# Side-chain changes in a minibinder against a DUF3806 domain

The target is a DUF3806 domain-containing protein from Catenulispora.

Target sequence: MTSRTKPGGGETGEDMSLPEALAAELTRIAEQYRRLPHSKFALRLEPYGDRARAGHWLASQLTALAQGIESWDSPRPPVWRELPVLGVFALGDQIAVVGNDLLSAYRSLKDPHGILVWTPGEGRVPADEAMAAVLESATALRLAL

Starting binder sequence: MSKKELIKKIKKFFKNIIKKYIKDKEVNPLEAAIEYFKLKLKWLGVDEKEIEEEEKKAKELIEKLKKQ

This is the structural model for those sequences.
Amino acid sequence: MTSRTKPGGGETGEDMSLPEALAAELTRIAEQYRRLPHSKFALRLEPYGDRARAGHWLASQLTALAQGIESWDSPRPPVWRELPVLGVFALGDQIAVVGNDLLSAYRSLKDPHGILVWTPGEGRVPADEAMAAVLESATALRLAL
Amino acid sequence: MSKKELIKKIKKFFKNIIKKYIKDKEVNPLEAAIEYFKLKLKWLGVDEKEIEEEEKKAKELIEKLKKQ
Repeated sequence: MTSRTKPGGGETGEDMSLPEALAAELTRIAEQYRRLPHSKFALRLEPYGDRARAGHWLASQLTALAQGIESWDSPRPPVWRELPVLGVFALGDQIAVVGNDLLSAYRSLKDPHGILVWTPGEGRVPADEAMAAVLESATALRLAL
Repeated sequence: MSKKELIKKIKKFFKNIIKKYIKDKEVNPLEAAIEYFKLKLKWLGVDEKEIEEEEKKAKELIEKLKKQ
């Protein structure tokens, strides 16, 4: 009977949780932006427009969900705040910090499937479903970069 | 969660993220972390004087941890 064993570890590895998977994607994305040559930030990247806009858009999605999670037990959605547009040299670091804010908020939830969180435009959704959607968006961006 | 409780949670988060970045020797994100911390406090209605005090505390923590 075979079991899946990771090389070098000697124990069976398994799928990453949603927050672990998002953390890995955001780490890679932040590093890609930190290493991106200045001349390449304005390069076209559909559907985002360009790489700078794509990074800012991702950061805005992260902070929007963090705000929605922080207010999950409120009968009203939060006042949605927007990140300032920073210079492109700060974009990777901004993504990393805002991503960690979202991850911290999500990890504090006792029942991410049962708890509904606020979203812009979609009302309340289960926290794990909102996180999965952000993970899909992060993965799509990573692959497009 | 009340606004007061959220502010307390955010202060704790940023103290922990500062410790993590210093432990991992990731100096570049510290400026972005401080600016985001100040922004989050502003969004929650913390007055500018208190934000400046919290920024000072964060910078003092960074210097203390770098000397460890």

All structures and binding outcomes described here were computed, and none was measured.

## Design 1: A32V

A32, in the binder's second helix, packed against target D93. Changing it to valine was predicted to strengthen binding, and the design became the parent sequence. V32 kept that contact and reached target Q94 too, although binder W43 lost touch with target L83. The extra methyl groups probably filled spare room against the target helix.

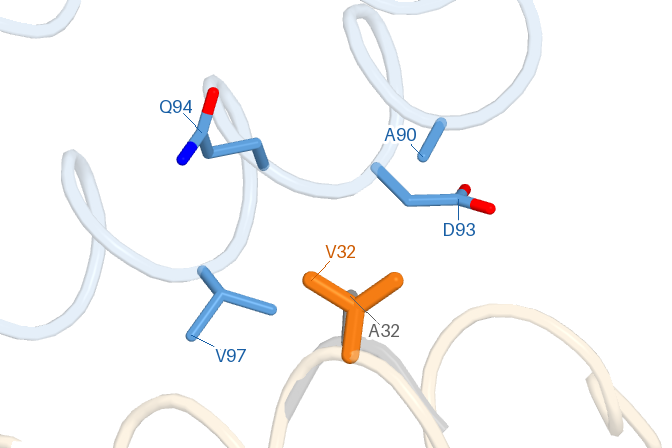
A32V beside target A90, D93, Q94 and V97, with the old side chain gray, the new one orange and target residues blue. These views use one predicted model apiece and draw its polar contacts as dashes; a bond that most other predictions lack is treated as absent in the text.

## Design 2: K40E

Binder K40, farther along the second helix, formed salt bridges with target E70 and D101. With glutamate in its place, predicted binding was sharply reduced, and the change was dropped. The binder could no longer be placed reliably on the target. Reversing the charge between two carboxylates presumably turned attraction into repulsion.

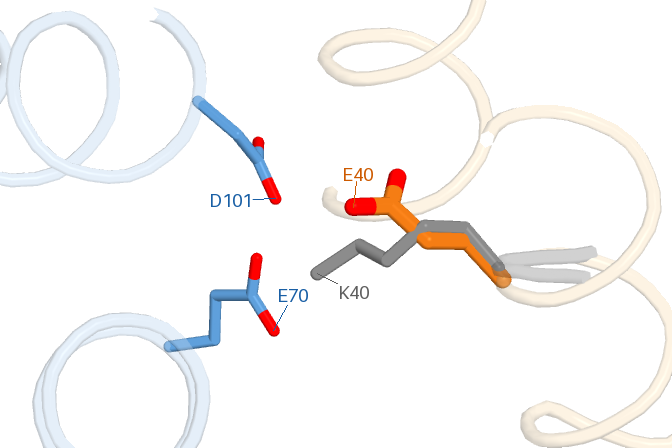
K40E overlaid on the parent's pose, with target E70 and D101.

## Design 3: P29G

P29, near the start of the binder's second helix, rested on target D93. Glycine there was expected to enhance affinity and was carried forward. G29 only grazed D93, and binder Y21 lost its packing on target V97, so the contacts did not explain the gain. Removing the rigid proline ring may have let this end of the helix settle more comfortably.

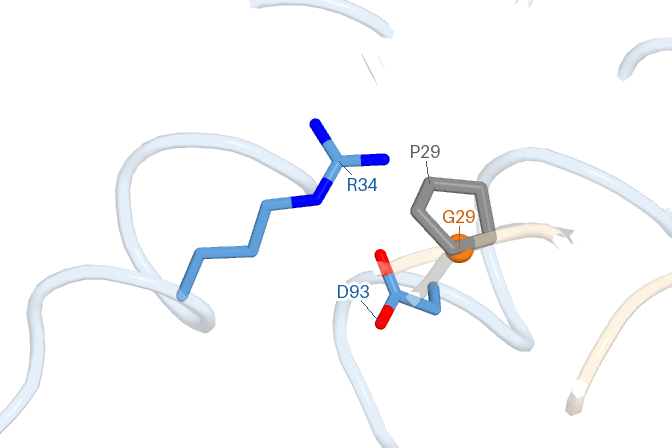
P29G near target R34 and D93.

## Design 4: L6Y/L39F

L6, in the binder's first helix, lay against target E70, while L39 in the second packed on target P84. The two aromatic replacements were predicted to weaken binding greatly, and neither was kept.

Y6 added a hydrogen bond to E70, and F39 spread across target T63 and R81 through P84. Binder W43 gained contact with target Q67, and Y21 with V97. However, binder M1 lost its backbone hydrogen bond to target D73, while I17 and A33 came away from target N100 and V97, respectively. The larger rings may have shifted the whole binder, though either could have been responsible.

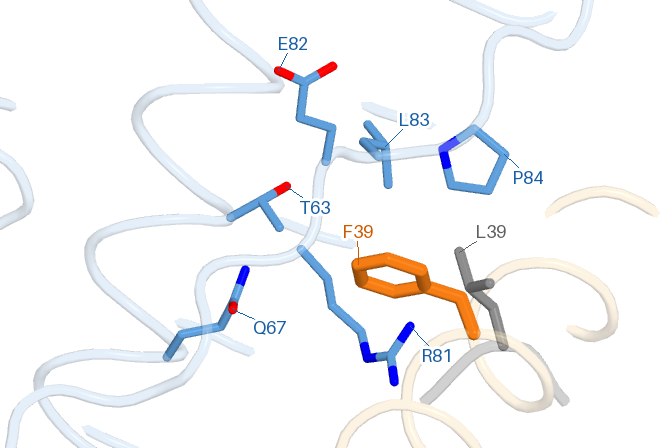
L39F among target T63, Q67, R81, E82, L83 and P84.

## Design 5: E26H/K40Q

E26, in the loop between the binder's helices, brushed target R34, and K40 bridged target E70 and D101. Predicted binding fell steeply with this pair of changes, so the parent sequence stood. No dependable bound arrangement emerged. Glutamine can donate hydrogen bonds but has no positive charge, making loss of the salt bridges the likely cause, although E26H could have contributed.

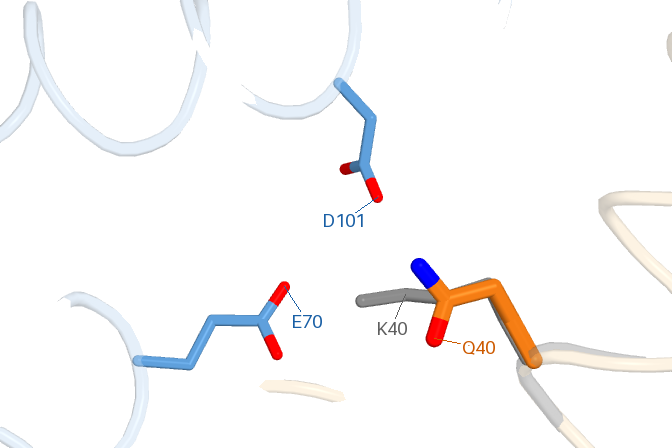
K40Q superimposed on the parent's pose, with target E70 and D101.

## Design 6: F13A

F13, in the binder's first helix, packed on target N100, D101 and S104. Trimming it to alanine left predicted binding essentially unchanged, and the change was not adopted. A13 made only slight contact with S104, while binder Y21 gained a hydrogen bond to the backbone of target V97. The phenyl ring apparently contributed little on this polar patch, or the new bond offset its loss.

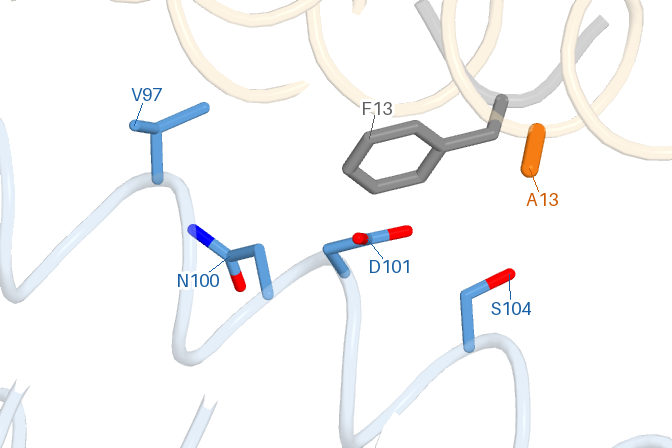
F13A opposite target V97, N100, D101 and S104.

## Design 7: Y36K

Y36, in the binder's second helix, packed on target L83, V97, V98 and D101 and hydrogen-bonded to D101. Lysine was expected to reduce affinity severely and was set aside. The model gave no trustworthy pose. Although lysine could in principle pair with D101, its slender, charged side chain was probably a poor substitute for a ring covering three hydrophobic residues.

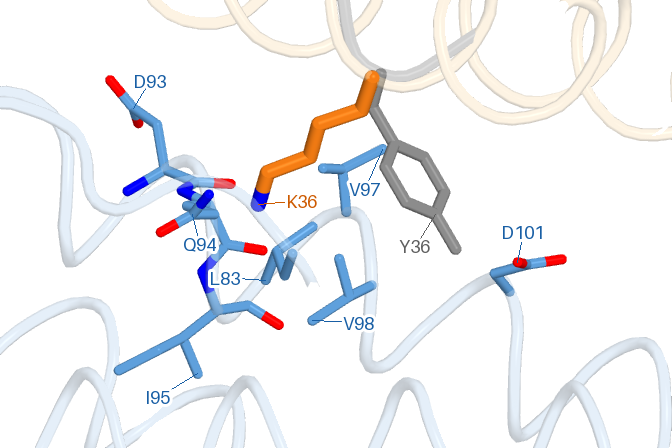
Y36K laid onto the parent's pose, with target L83, D93, Q94, I95, V97, V98 and D101.

## Design 8: F13W/N28S

Binder F13 lay on target N100, D101 and S104, and N28, near the start of the second helix, made marginal contact with target D93. Together, the changes improved predicted binding, and both entered the parent sequence.

W13 packed on target V97 and D101 and hydrogen-bonded to N100, while S28 hydrogen-bonded to D93. Binder I17 and Y21 also gained packing on V97, although E26 now sat near the like-charged D93. An indole offers both a broad surface and a hydrogen-bond donor, and a serine hydroxyl suits a carboxylate. Either change, or both, could have produced the gain.

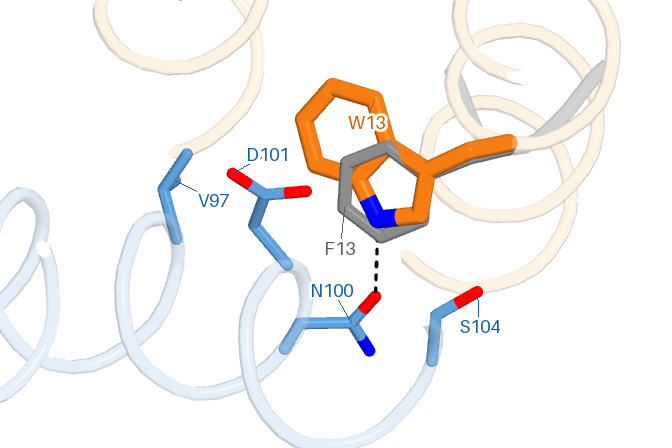
F13W beside target V97, N100, D101 and S104.

## Design 9: Y21L/D24E

Both positions lay late in the binder's first helix, where Y21 packed on target V97 and D24 had no persistent target contact. The design was predicted to bind about as well as the parent sequence, which was retained. Neither L21 nor E24 touched the target consistently. The tyrosine's contact seemed dispensable, perhaps because several other binder residues already covered V97.

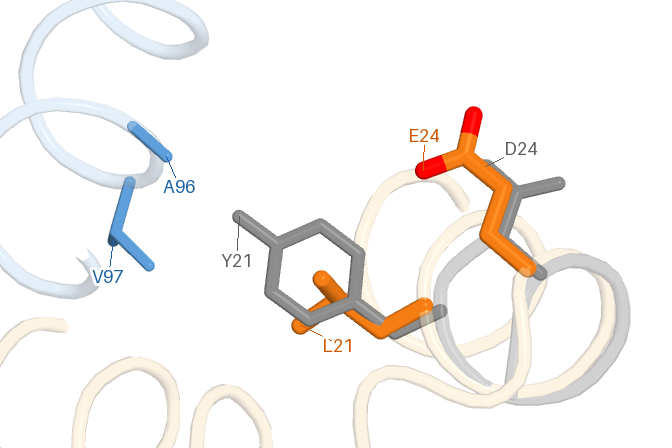
Y21L/D24E, with target A96 and V97.

## Design 10: W13Y/W43Y

Binder W13 packed on target V97 and D101 and hydrogen-bonded to N100. W43, in the second helix, lay on target T63, R81 and E82, with a backbone hydrogen bond to R81. Exchanging both for tyrosine brought a large drop in predicted binding, and the tryptophans stayed.

Y13 packed on target N100, D101 and S104 and made backbone hydrogen bonds with the first two, but neither it nor binder I17 covered V97. Y43 packed only on R81 and hydrogen-bonded to the backbone of E82. The new polar contacts apparently failed to repay the lost packing, though this design alone could not apportion the cost.

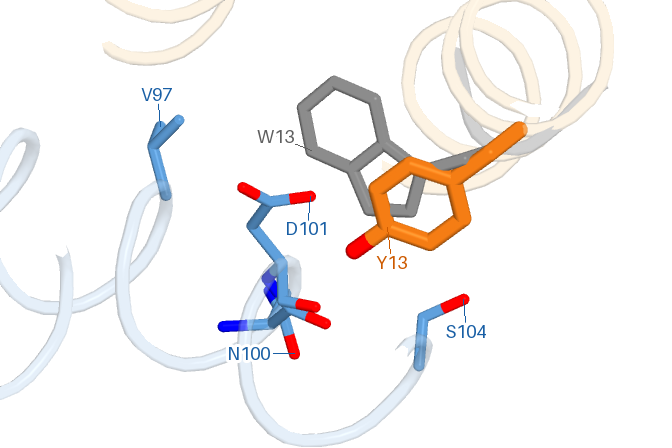
W13Y next to target V97, N100, D101 and S104.

## Design 11: E26N/V27D

Binder E26 now formed a salt bridge with target R34 but also lay close to the negative D93. Its neighbor V27, opening the second helix, had no lasting target contact. Expected affinity hardly moved, and the changes were not carried forward. N26 only skimmed R34 and D93, and D27 stayed clear of the target. Removing the charge at position 26 may have cancelled an attraction and a repulsion together.

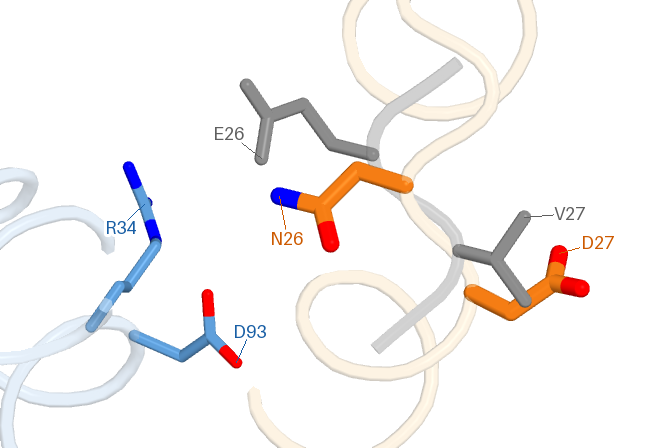
E26N/V27D, with target R34 and D93.

## Design 12: W13F/A33L

Binder W13 contacted target V97, N100 and D101, and A33 in the second helix packed on V97. This combination was predicted to weaken binding and was discarded. F13 returned to target N100, D101 and S104, while L33 still touched only V97. Binder I17 and Y21 lost their hold on V97, and S28 its hydrogen bond to target D93. Loss of the indole, crowding by the leucine, or both may have loosened the fit.

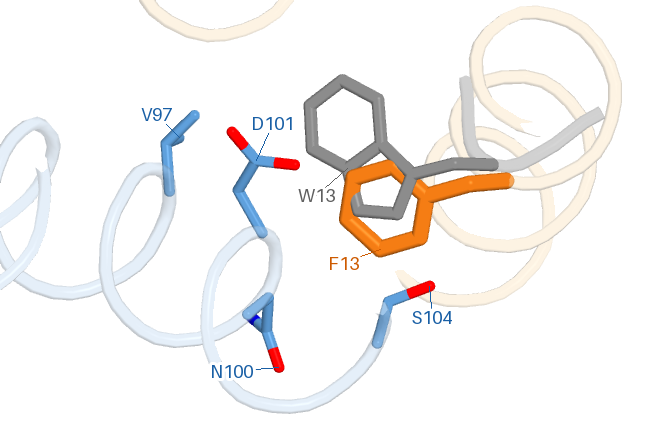
W13F facing target V97, N100, D101 and S104.

## Design 13: V32A/K40E

In the binder's second helix, V32 packed on target D93, Q94 and V97, while K40 paired with target E70 and D101 and also packed against D101. Predicted binding was greatly reduced, leaving the parent sequence in place. The complex had no well-defined geometry. K40E alone had done the same in design 2, so the charge reversal was probably sufficient, masking any cost of shrinking V32.

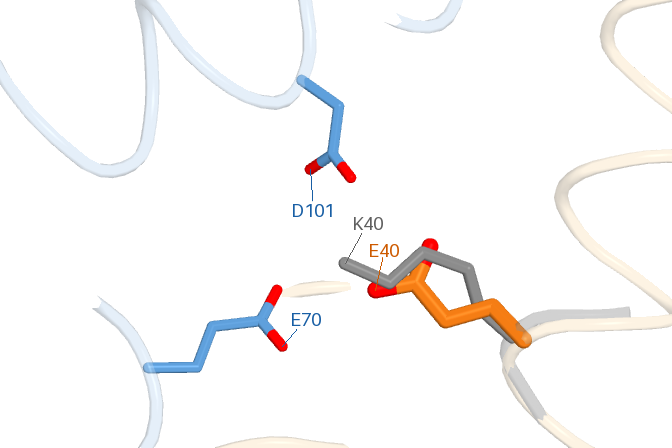
K40E placed on the parent's pose, with target E70 and D101.

## Design 14: W13R

The indole of binder W13 lay on target V97 and D101 and hydrogen-bonded to N100. With arginine, predicted binding was about the same, and tryptophan was retained. R13 formed salt bridges with target E70 and D101 and packed on D101, S104 and A105. Binder I17 and Y21 stopped packing on V97, though Y21 hydrogen-bonded to its backbone, and E26 moved away from target D93. Better charge pairing plausibly made up for the lost hydrophobic contact.

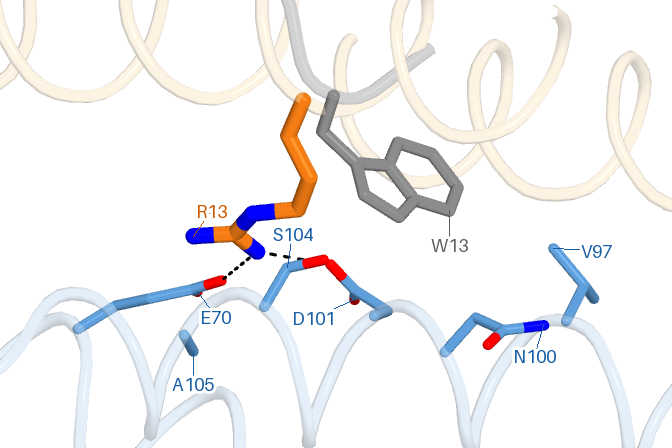
W13R among target E70, V97, N100, D101, S104 and A105.

## Design 15: L39I

Binder L39 packed on P84 in a target loop. Its isomer isoleucine was expected to have little effect on affinity and was not taken up. I39 kept the P84 contact. Nearby, binder W43 gained packing on target L83, while K40 lost its packing on target D101 but kept its salt bridges. The proline ring seemed to accept either aliphatic shape.

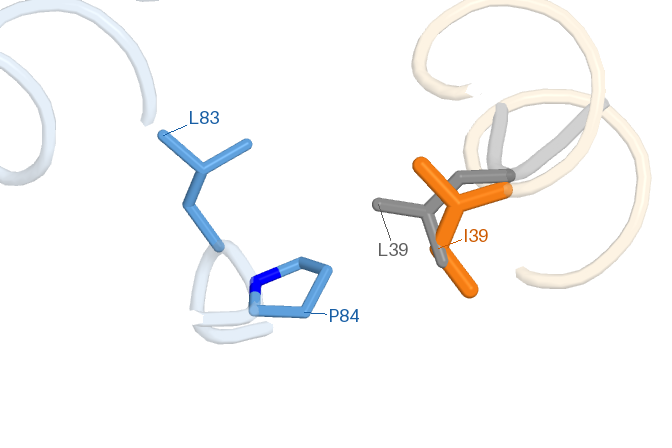
L39I beside target L83 and P84.

## Design 16: W13F/E26N

Binder W13 engaged target V97, N100 and D101, while E26 sat between target R34 and D93. Changing both reduced predicted binding, and the parent sequence was kept. F13 again lay on target N100, D101 and S104, and N26 hydrogen-bonded to D93. Binder V32 lost its packing on V97, as did K40 on D101. Because E26N had been tolerated alongside V27D, loss of the indole was the likelier cause.

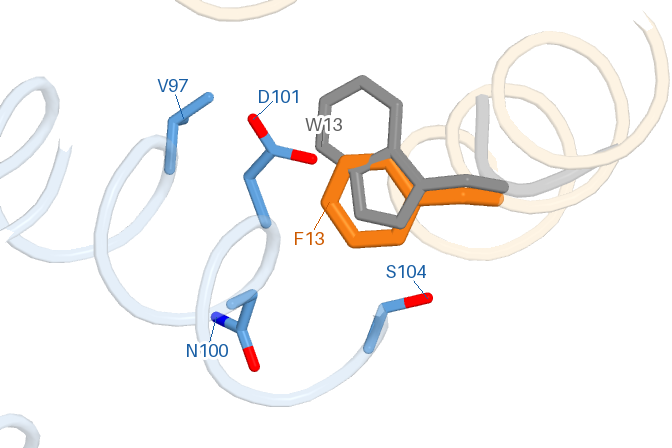
W13F against target V97, N100, D101 and S104.

## Design 17: W13Y

Here tyrosine alone replaced binder W13, which contacted target V97, N100 and D101. The change was predicted to weaken binding and was not kept. Y13 lay farther along the target helix, packing on S104 and A105 and hydrogen-bonding to S108. Binder Y21 gained a hydrogen bond to the V97 backbone, but I17 and V32 lost their packing on that residue.

Tyrosine seemed to supply neither tryptophan's coverage of V97 nor arginine's compensating charge. The loss was milder than in design 10, suggesting that W43Y had carried a cost of its own.

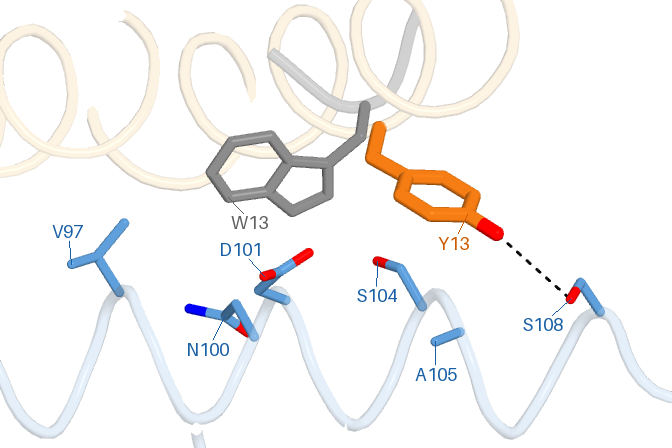
W13Y with target V97, N100, D101, S104, A105 and S108.

## Design 18: W13N

Asparagine put a small amide where binder W13 had spanned target V97, N100 and D101. It was expected to reduce affinity, so W13 remained. N13 touched only target S104, and binder I17 and Y21 both came off V97. Polarity alone appeared insufficient, since this short, neutral side chain could neither cover the valine nor form salt bridges.

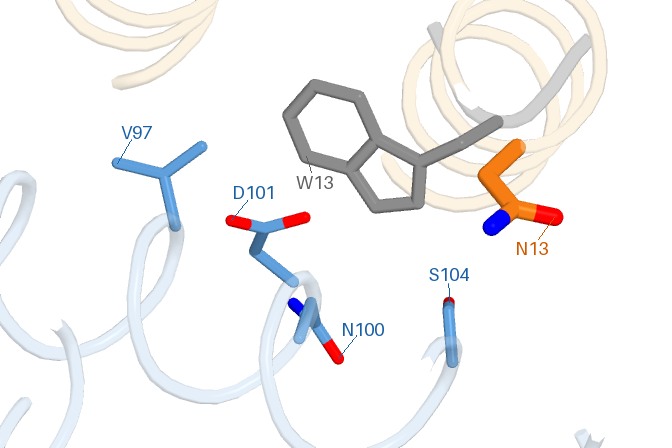
W13N near target V97, N100, D101 and S104.

## Design 19: Y36E

Binder Y36 covered target L83, V97 and V98, and both packed on and hydrogen-bonded to D101. Glutamate was predicted to weaken binding drastically and was rejected. No convincing bound pose remained. The change removed the ring and would have put a negative charge near D101. Since lysine had also fared badly, the common cause was probably the exchange of an aromatic surface for a charged group at a largely hydrophobic site.

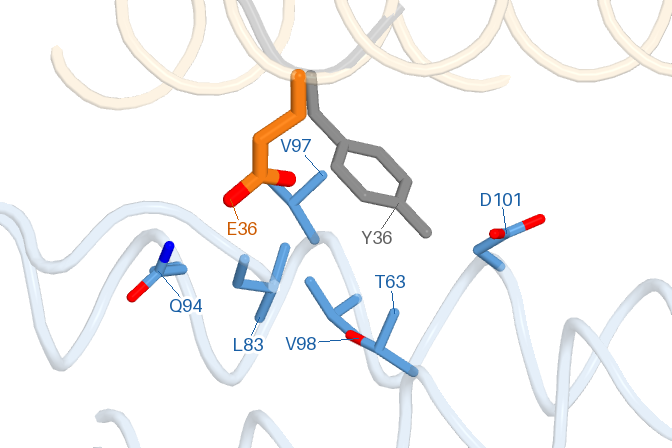
Y36E overlaid on the parent's pose, with target T63, L83, Q94, V97, V98 and D101.

## What the predictions favor

The best design overall was design 8, carrying F13W/N28S/P29G/A32V. It was predicted to bind far more strongly than the starting binder, with a confidently modelled interface.

Final binder sequence: MSKKELIKKIKKWFKNIIKKYIKDKEVSGLEVAIEYFKLKLKWLGVDEKEIEEEEKKAKELIEKLKKQ

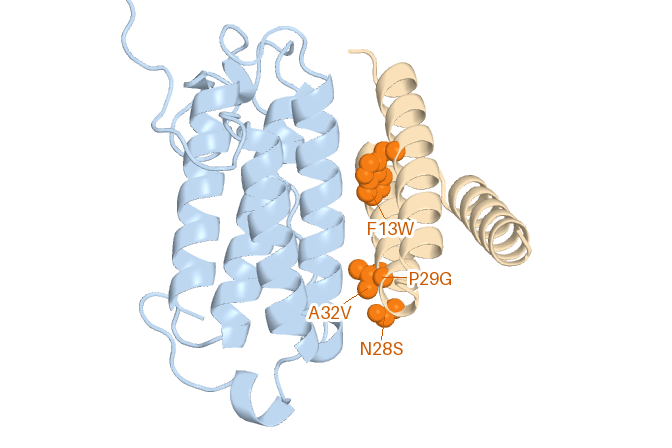
The final complex, with the target pale blue, the binder pale orange and side chains that differ from the start as orange spheres.

The predictions rested most heavily on two residues in the binder's second helix. They favored tyrosine at position 36, covering target L83, V97 and V98 while hydrogen-bonding to D101, and a positive side chain at position 40 between target E70 and D101. Tryptophan at position 43 also appeared to help, lying across target T63, R81 and E82.

At binder position 13, the predictions favored tryptophan, reaching target V97 and N100, or equally arginine, pairing with E70 and D101. Around target D93 they favored valine at binder position 32 and glycine at 29. Serine at 28 supplied a hydrogen bond, though its benefit was never isolated. Binder positions 21, 24, 26 and 27 tolerated the paired changes in designs 9 and 11, and position 39 accepted leucine or isoleucine.

The changes to avoid, by these predictions, were a charged residue at binder position 36, loss of the positive charge at 40, tyrosine, asparagine or probably phenylalanine in place of W13, and aromatic rings at 6 and 39 together.